Designing a nanobody against a CBS domain protein

The target was a CBS domain protein from Propionibacteriales, possibly just one domain of it, with this sequence: MTLVREVMTAGPIGLPEDATLTDAAREMRSKNVGALFTFSDTGVRGMVTDRDIVVRGLAEGADPDTTPVQDVASESLVTVQASSSTDEAARLMQEQGVRRLPVVDGDEVVGLVSLEDLAAR

The starting binder was a 120-residue nanobody: EVQLVESGGGLVQPGGSLRLSCTTSTSIFIFAVTGWYRQAPGKQRELVASIYSPGYIKYADSMKGRFTISRDNARNTVFLEMNNLTTEDTAVYYCNAERLRLRGPPQSYWGQGTQVTVSS

The predicted pose of the binder on its target:
Amino acid sequence: MTLVREVMTAGPIGLPEDATLTDAAREMRSKNVGALFTFSDTGVRGMVTDRDIVVRGLAEGADPDTTPVQDVASESLVTVQASSSTDEAARLMQEQGVRRLPVVDGDEVVGLVSLEDLAAR
Amino acid sequence: EVQLVESGGGLVQPGGSLRLSCTTSTSIFIFAVTGWYRQAPGKQRELVASIYSPGYIKYADSMKGRFTISRDNARNTVFLEMNNLTTEDTAVYYCNAERLRLRGPPQSYWGQGTQVTVSS
Repeated sequence: MTLVREVMTAGPIGLPEDATLTDAAREMRSKNVGALFTFSDTGVRGMVTDRDIVVRGLAEGADPDTTPVQDVASESLVTVQASSSTDEAARLMQEQGVRRLPVVDGDEVVGLVSLEDLAAR
Repeated sequence: EVQLVESGGGLVQPGGSLRLSCTTSTSIFIFAVTGWYRQAPGKQRELVASIYSPGYIKYADSMKGRFTISRDNARNTVFLEMNNLTTEDTAVYYCNAERLRLRGPPQSYWGQGTQVTVSS
């Protein structure tokens, strides 16, 4: 049985809520991820995906160099525990229609897991 | 237990440079937003720089261009390079790591601080 923590991208893969869409796109390329956390002073604010940037940002005419990432982010998060099995993470992704999940240990944010991570062993 | 240890402070003349280091024996820096704060006498602690992921760094506006934050995860060390120092940069500099929570404020860990004094 493989645990999510064994295949996840570890660490706070995200940006402050006032970072721009361009900042987000660059981090997604740099970390080879399709989603990032957004953070405020009070903790995790939400998550932004590459699809959010395209569909909710660029398609609406937003200037990616000035538009805050939080403007297109989702604030409703479905998460998975780092101690959960990769099978459980895959089932949750399917049920929720998502390709990525925030990974938590208790209520601490510890990583991000994607369908590609689950396939990689 | 997480312990952050700063070093590299001291007395420097205006226009000079210092490199601060923050070291820990744990791997906390890969799970935390990390940064440097400073506190001058009689003032509130203020952000100098934070590093959120390897590609994104946030500086306080007044420090941008003079200060550089970096991180060496293999050595569990965070650095602050400070250039072109002025007397207004005199403060105790603190290393900080924050584990982010899904709900509620981050869990913060602080070093003991290292004194930087800019004086002729």

Residues are numbered sequentially along each chain, rather than by an antibody scheme. All structures and changes in binding here were computed, not measured.

The site included a loop and strand of the target running through P12, G14, L15 and P16, and a helix carrying D23, E27 and K31. It continued across F39 and V44 to T79 and the stretch from V104 to V109. The nanobody began with its CDR1 loop near the target's P12, CDR2 against P16 and the helix, and CDR3 along D107, E108 and V109. Each trial mutated the best design so far and was compared with it.

Trial 1 combined F31A, S53A, Y56A and R99Y, and predicted binding moved downward. The binder's F31 had rested on the target's A10, S53 had hydrogen bonded to E27, and R99 had formed a salt bridge with E108. Its Y56 had covered the target's L15, P16, A19, D23 and E27. Alanine offers little surface and tyrosine lacks arginine's charge, so several contacts were probably given up at once. The variant could not be placed reliably on the target, and the starting design stayed.

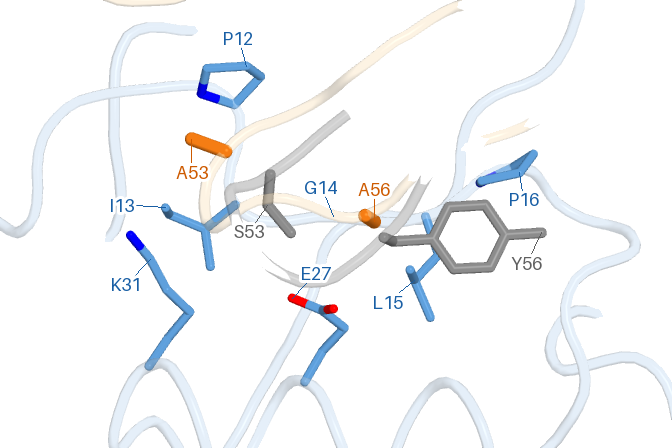
Y56A and S53A, with the variant laid onto the earlier design's pose near the target's L15, P16 and E27, showing old side chains in gray, new ones in orange and target residues in blue. Here and below, any dashes link polar atoms that lie close in one sampled model; some don't hold up in repeat predictions, and the text doesn't count them.

Trial 2 tried V33I, P54D, Y56K and R101H, and this variant was predicted to bind worse. The binder's V33 had touched the target's P12, P54 had leaned on K31, and R101 had shared a backbone hydrogen bond with V44. Again no dependable pose emerged. Replacing the Y56 ring with a charged lysine may have suited the target's L15 and P16 poorly, but any of the mutations could have contributed. None was kept.

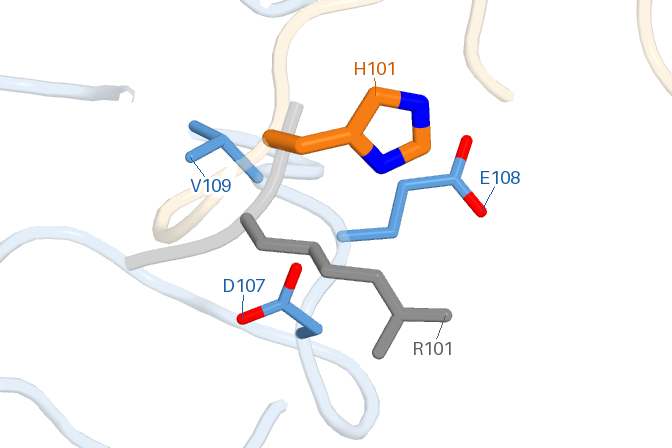
R101H beside the target's D107, E108 and V109.

In trial 3, L102I improved modelled binding. The CDR3 leucine had packed against the target's T79 and D107, with a backbone hydrogen bond to D107. Isoleucine preserved all of that and also reached V104 and V109. It branches closer to the backbone than leucine does, and that shape seems to have fitted these valines better. The binder's R101 lost its backbone bond to the target's V44, but L102I came out ahead and was carried forward.

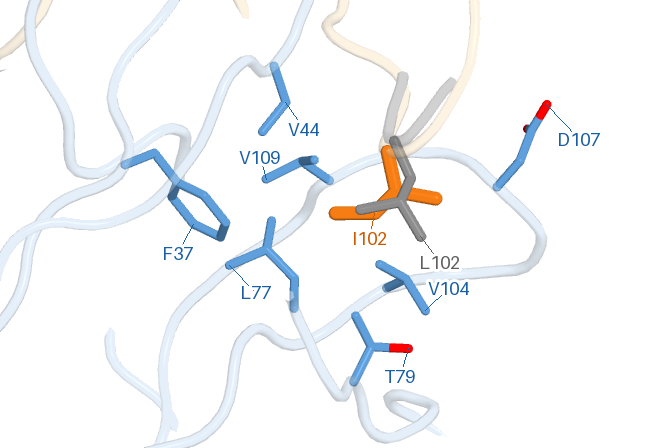
L102I among the target's T79, V104, D107 and V109.

Bearing S53A, Y56K, K58V and R101A, the binder in trial 4 was expected to bind far less strongly. Its K58 had formed a salt bridge with the target's D18, and S53 a hydrogen bond with E27, which the new side chains could not supply. The mutations also removed the Y56 ring from the target's L15 and P16, and the R101 side chain from D107. With no trustworthy pose, the cost could not be divided among them, and the set was dropped.

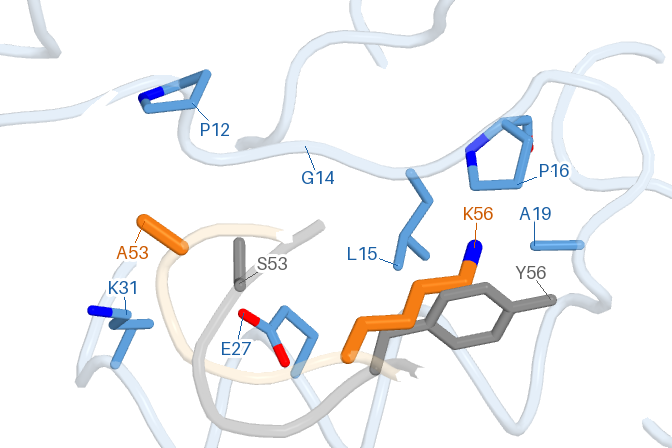
Y56K and S53A, with the variant laid onto the earlier design's pose near the target's L15, P16, A19 and E27.

With F29S in the sequence in trial 5, predicted affinity was much higher. This CDR1 phenylalanine had made no lasting contact with the target, and serine only grazed G11 and P12. Nearby, however, the binder's A32 gained contact with the target's P12 and F39, and V33 also reached F39. Removing the bulky ring may have let CDR1 settle closer. The gain came despite the binder's S53 losing its hydrogen bond to E27 and R99 its packing against E108. F29S joined the best design so far.

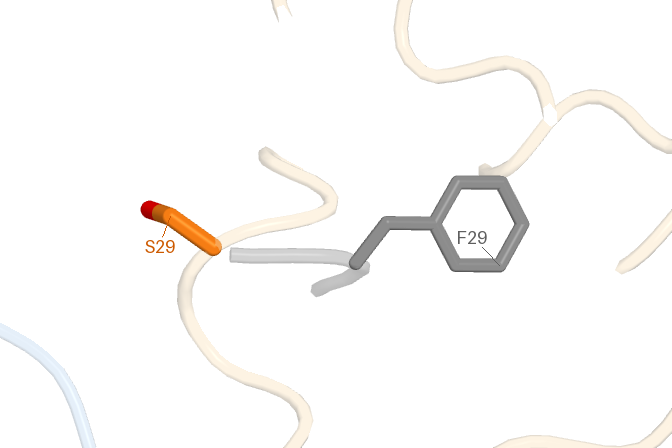
F29S, with the old binder laid onto the new pose and no target residue near enough to be drawn.

Trial 6 introduced A32V, S53N, Y56L and R101L, and computed binding moved upward. The binder's V32 added the target's G14 to alanine's contacts with P12 and F39, while N53 packed against P12 and I13, which serine had only brushed. L56 gave up tyrosine's contact with A19 and hydrogen bond to D23, but still covered L15 and P16 and made a backbone hydrogen bond to E27. At binder position 101, contact shifted from the target's D107 to E108.

Elsewhere, the binder's P54 reached the target's L15, and L100 reached F37. Closer packing on this largely nonpolar surface is a plausible explanation, though no single mutation can take the credit. All four were carried forward.

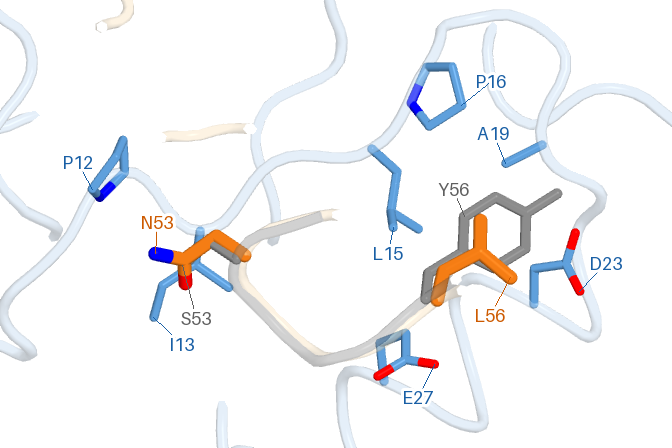
Y56L and S53N against the target's P12, I13, L15, P16, D23 and E27.

Trial 7 made V32H, N53R, L100W and G104L, and the variant was predicted to bind much worse. The binder's L100 had nestled among the target's P12, F37, F39, V44 and V109, with V32 also against P12 and F39. Its N53 had lain on P12 and I13, and G104 had skimmed T42 and G43. Every replacement was larger, so crowding is a reasonable guess, although no reliable pose was available to check it. The mutations were discarded.

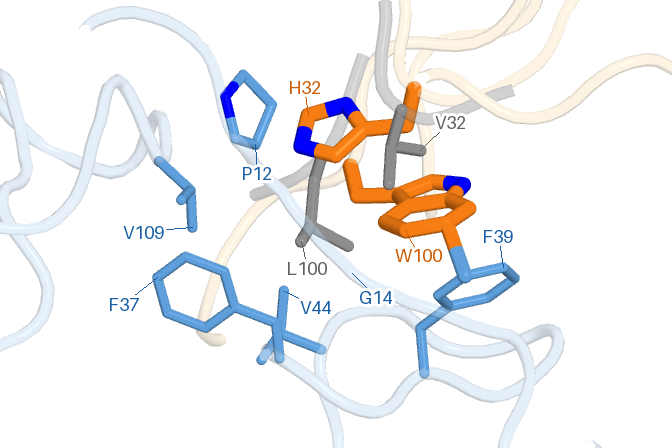
L100W and V32H around the target's P12, F37, F39, V44 and V109.

Introduced together in trial 8, F31Y, P54I, L56Y and L100F severely impaired modelled binding. The binder's F100 kept the target's F39 and V44 and picked up G43, but lost leucine's contacts with P12, F37 and V109, including the backbone hydrogen bond to V109. I54 left the target's G14 and L15 for K31 and L36. Y56 recovered its hydrogen bond to D23, and Y31 stayed on the fringe, as phenylalanine had. The binder's V32 also came away from G14, and V33 from F39. The center of the interface appears to have loosened, and nothing was kept.

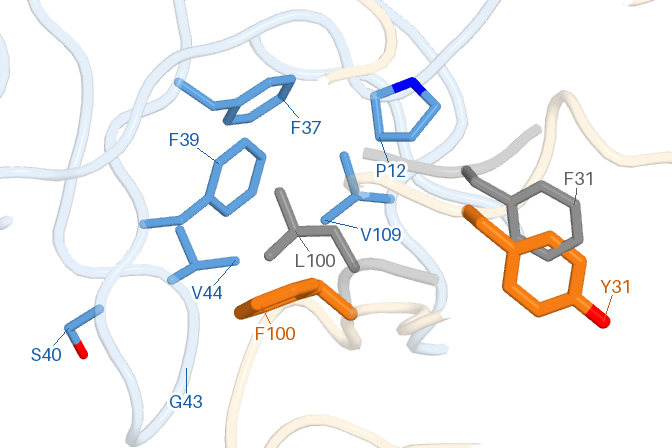
L100F and F31Y near the target's P12, F39, G43, V44 and V109.

Carrying I30N, Y52M, L56Y and R103Q, the binder in trial 9 was expected to bind far more weakly. Its positions 30 and 103 had little or no contact before or after. In CDR2, M52 kept the target's P16 and F39 but lost tyrosine's contact with L15, while Y56 touched only L15 and D23, giving up leucine's hold on P16 and E27. The binder's V32, V33 and N53 lost packing too. That points toward the CDR2 mutations without separating them, and the best design so far stood.

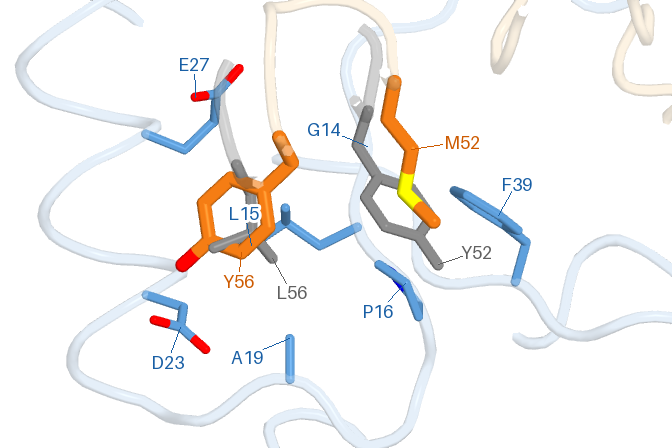
L56Y and Y52M beside the target's L15, P16, D23, E27 and F39.

With I57K in trial 10, predicted affinity was essentially unchanged. Neither side chain at this CDR2 position made steady contact with the target, which probably explains why a new charge mattered so little. The binder's neighboring L56 lost contact with the target's P16 at no evident cost. I57 was retained.

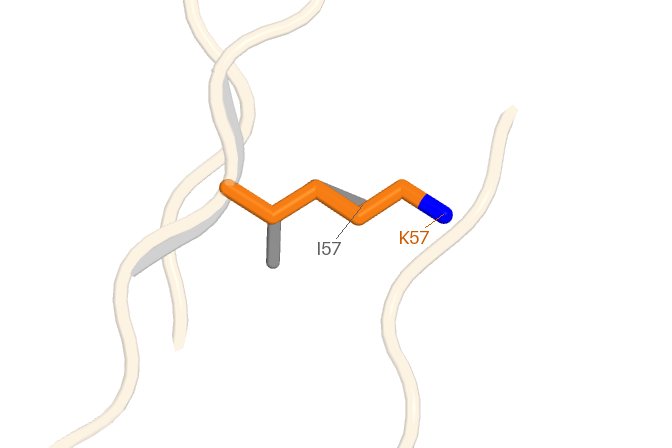
I57K, with no target residue close enough to be drawn.

After L101W in trial 11, computed binding moved neither up nor down to any clear degree. The binder's leucine had packed against the target's E108, and tryptophan covered D107 as well, while L100 lost contact with F37. A larger ring may have little to gain against these acidic residues. The mutation was not adopted.

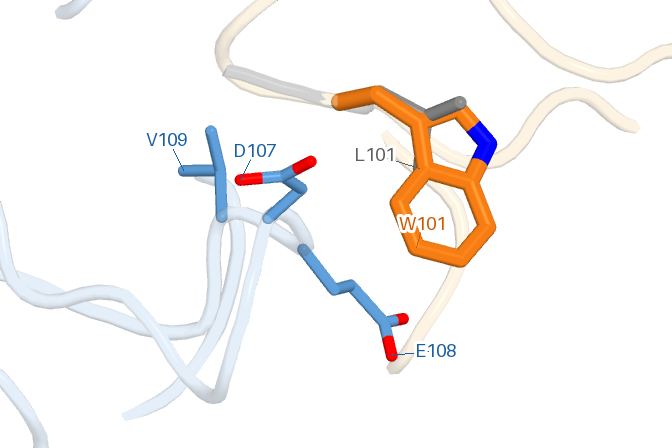
L101W next to the target's D107, E108 and V109.

The P105I variant of trial 12 was predicted to bind about the same. This CDR3 proline had only skimmed the target's loop at D41, T42 and G43, and isoleucine was similarly distant. The binder's P106 merely traded the target's D41 for G43. So loose a contact probably asked little of the side chain, and proline stayed.

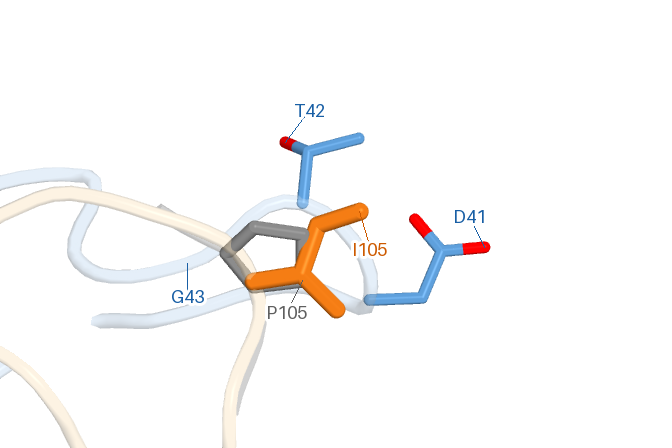
P105I by the target's D41, T42 and G43.

In trial 13, N53D, L56F, L100V and I102M sharply impaired modelled binding. The binder's D53 left the target's P12 and I13 and formed a salt bridge with K31, but that put it near the like charge of E27. F56 gained A19 and lost E27, backbone bond included. The shorter V100 kept its backbone bond to the target's V109 but no longer reached P12 or F37, while M102 extended to V44 and L77. Once more, the binder's V32 left G14 and V33 left F39. Repulsion and thinner central packing may both have outweighed the new contacts, and the set was rejected.

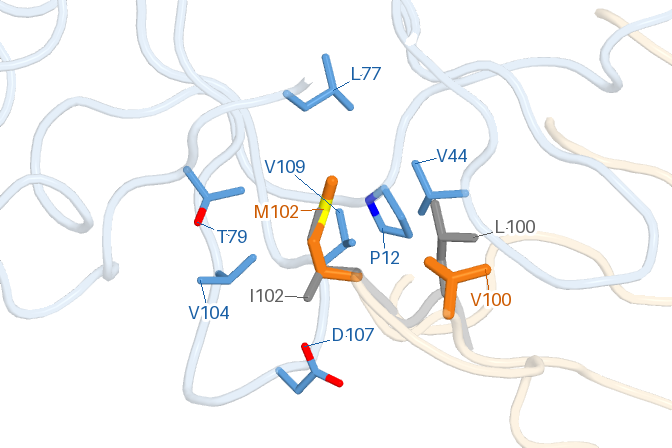
I102M and L100V among the target's P12, V44, L77, T79, V104 and V109.

Bearing N53Y, the binder in trial 14 was expected to bind with much the same strength. Tyrosine kept asparagine's contacts with the target's P12 and I13, added G11 and K31, and hydrogen bonded to the backbone of A10. Meanwhile, the binder's L100 lost P12 and F37, so gains and losses may have cancelled. N53 remained.

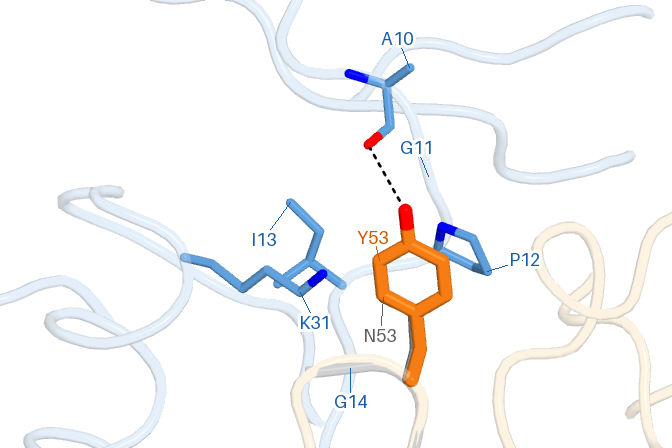
N53Y against the target's A10, G11, P12, I13 and K31.

With R103H in trial 15, predicted affinity hardly changed. The CDR3 arginine had no persistent partner on the target, and histidine only grazed D107. Little seems to have been at stake, and arginine stayed.

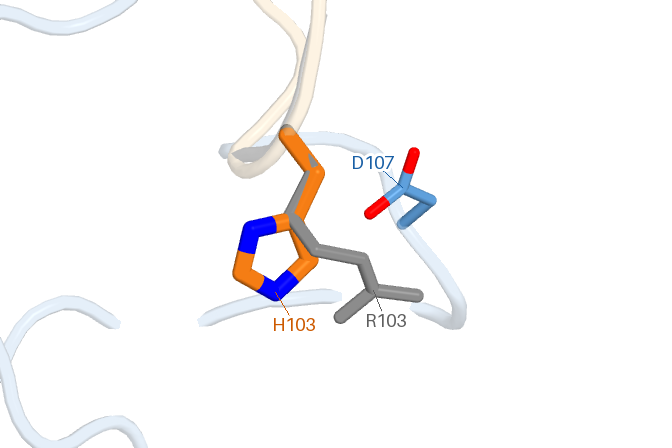
R103H near the target's D107.

After Y52R in trial 16, computed binding moved steeply downward. The binder's tyrosine had spanned the target's L15, P16 and F39. Arginine held on to P16 and gained a salt bridge with D18, but abandoned L15 and F39. The binder's V32, V33 and N53 also lost their contacts with G14, F39 and P12, respectively. This single mutation suggests that the ring supported the surrounding packing in a way an exposed salt bridge could not replace. Y52 was kept.

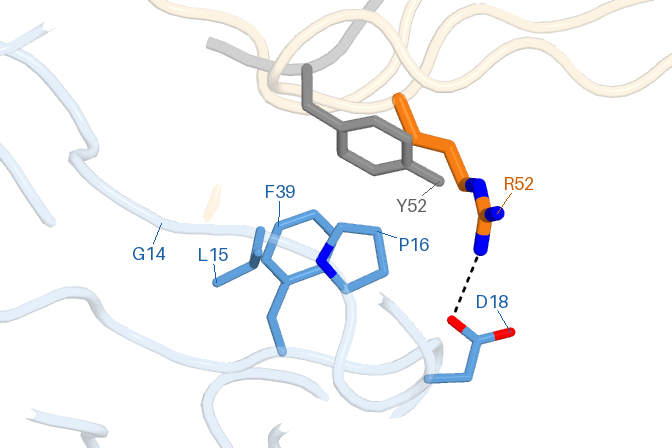
Y52R beside the target's L15, P16, D18 and F39.

The L101I variant of trial 17 was predicted to bind no differently, or nearly so. Like tryptophan, isoleucine added the target's D107 to the existing E108 contact without a clear benefit. The position appears tolerant of nonpolar side chains of different shapes, and leucine stayed.

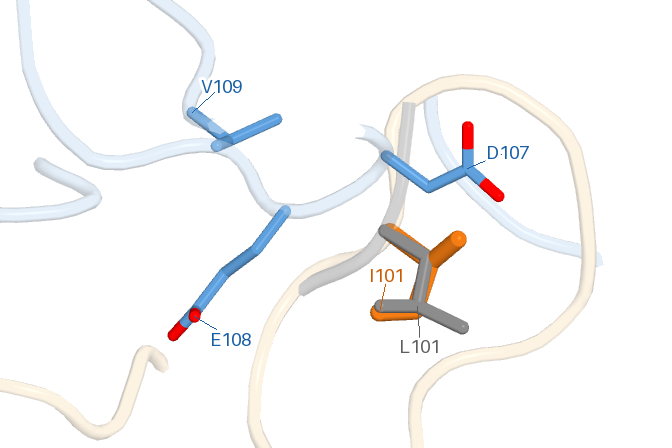
L101I alongside the target's D107, E108 and V109.

The best design overall was the one from trial 6, carrying F29S, A32V, S53N, Y56L, R101L and L102I. It had a confidently modelled interface and was predicted to bind far better than the starting nanobody.

Its sequence was: EVQLVESGGGLVQPGGSLRLSCTTSTSISIFVVTGWYRQAPGKQRELVASIYNPGLIKYADSMKGRFTISRDNARNTVFLEMNNLTTEDTAVYYCNAERLLIRGPPQSYWGQGTQVTVSS

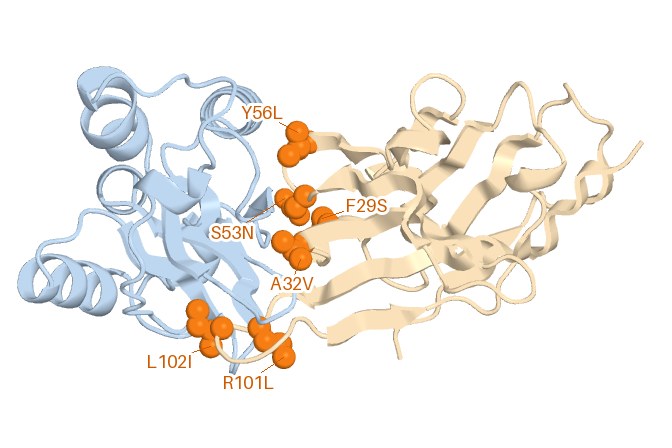
The whole final complex, with the target in pale blue, the binder in pale orange and the side chains that differ from the start as orange spheres.

Against this target, the predictions favor close nonpolar packing around its P12, L15, P16 and F39. On the binder, that means tyrosine at 52, and serine over phenylalanine at 29, apparently so that compact side chains at 32 and 33 can reach F39. In CDR3 they favor isoleucine over leucine at 102, against the target's V104 and V109. Leucine at binder positions 56 and 100 also looks well suited, though alternatives there were only tried in combination. Around this core, the favored design had backbone hydrogen bonds to the target's E27, D107 and V109, and salt bridges from its own K58 and R99 to the target's D18 and E108.

Single substitutions at binder positions 53, 57, 101, 103 and 105 made little predicted difference, even when they added contacts. The predictions argue against trading the Y52 ring for a charge and, less certainly, against resizing L100 or placing an acid near the target's E27. Above all, they favor keeping CDR1 seated: every large predicted loss that still yielded a pose pulled the binder's V32 off the target's G14 and its V33 off F39.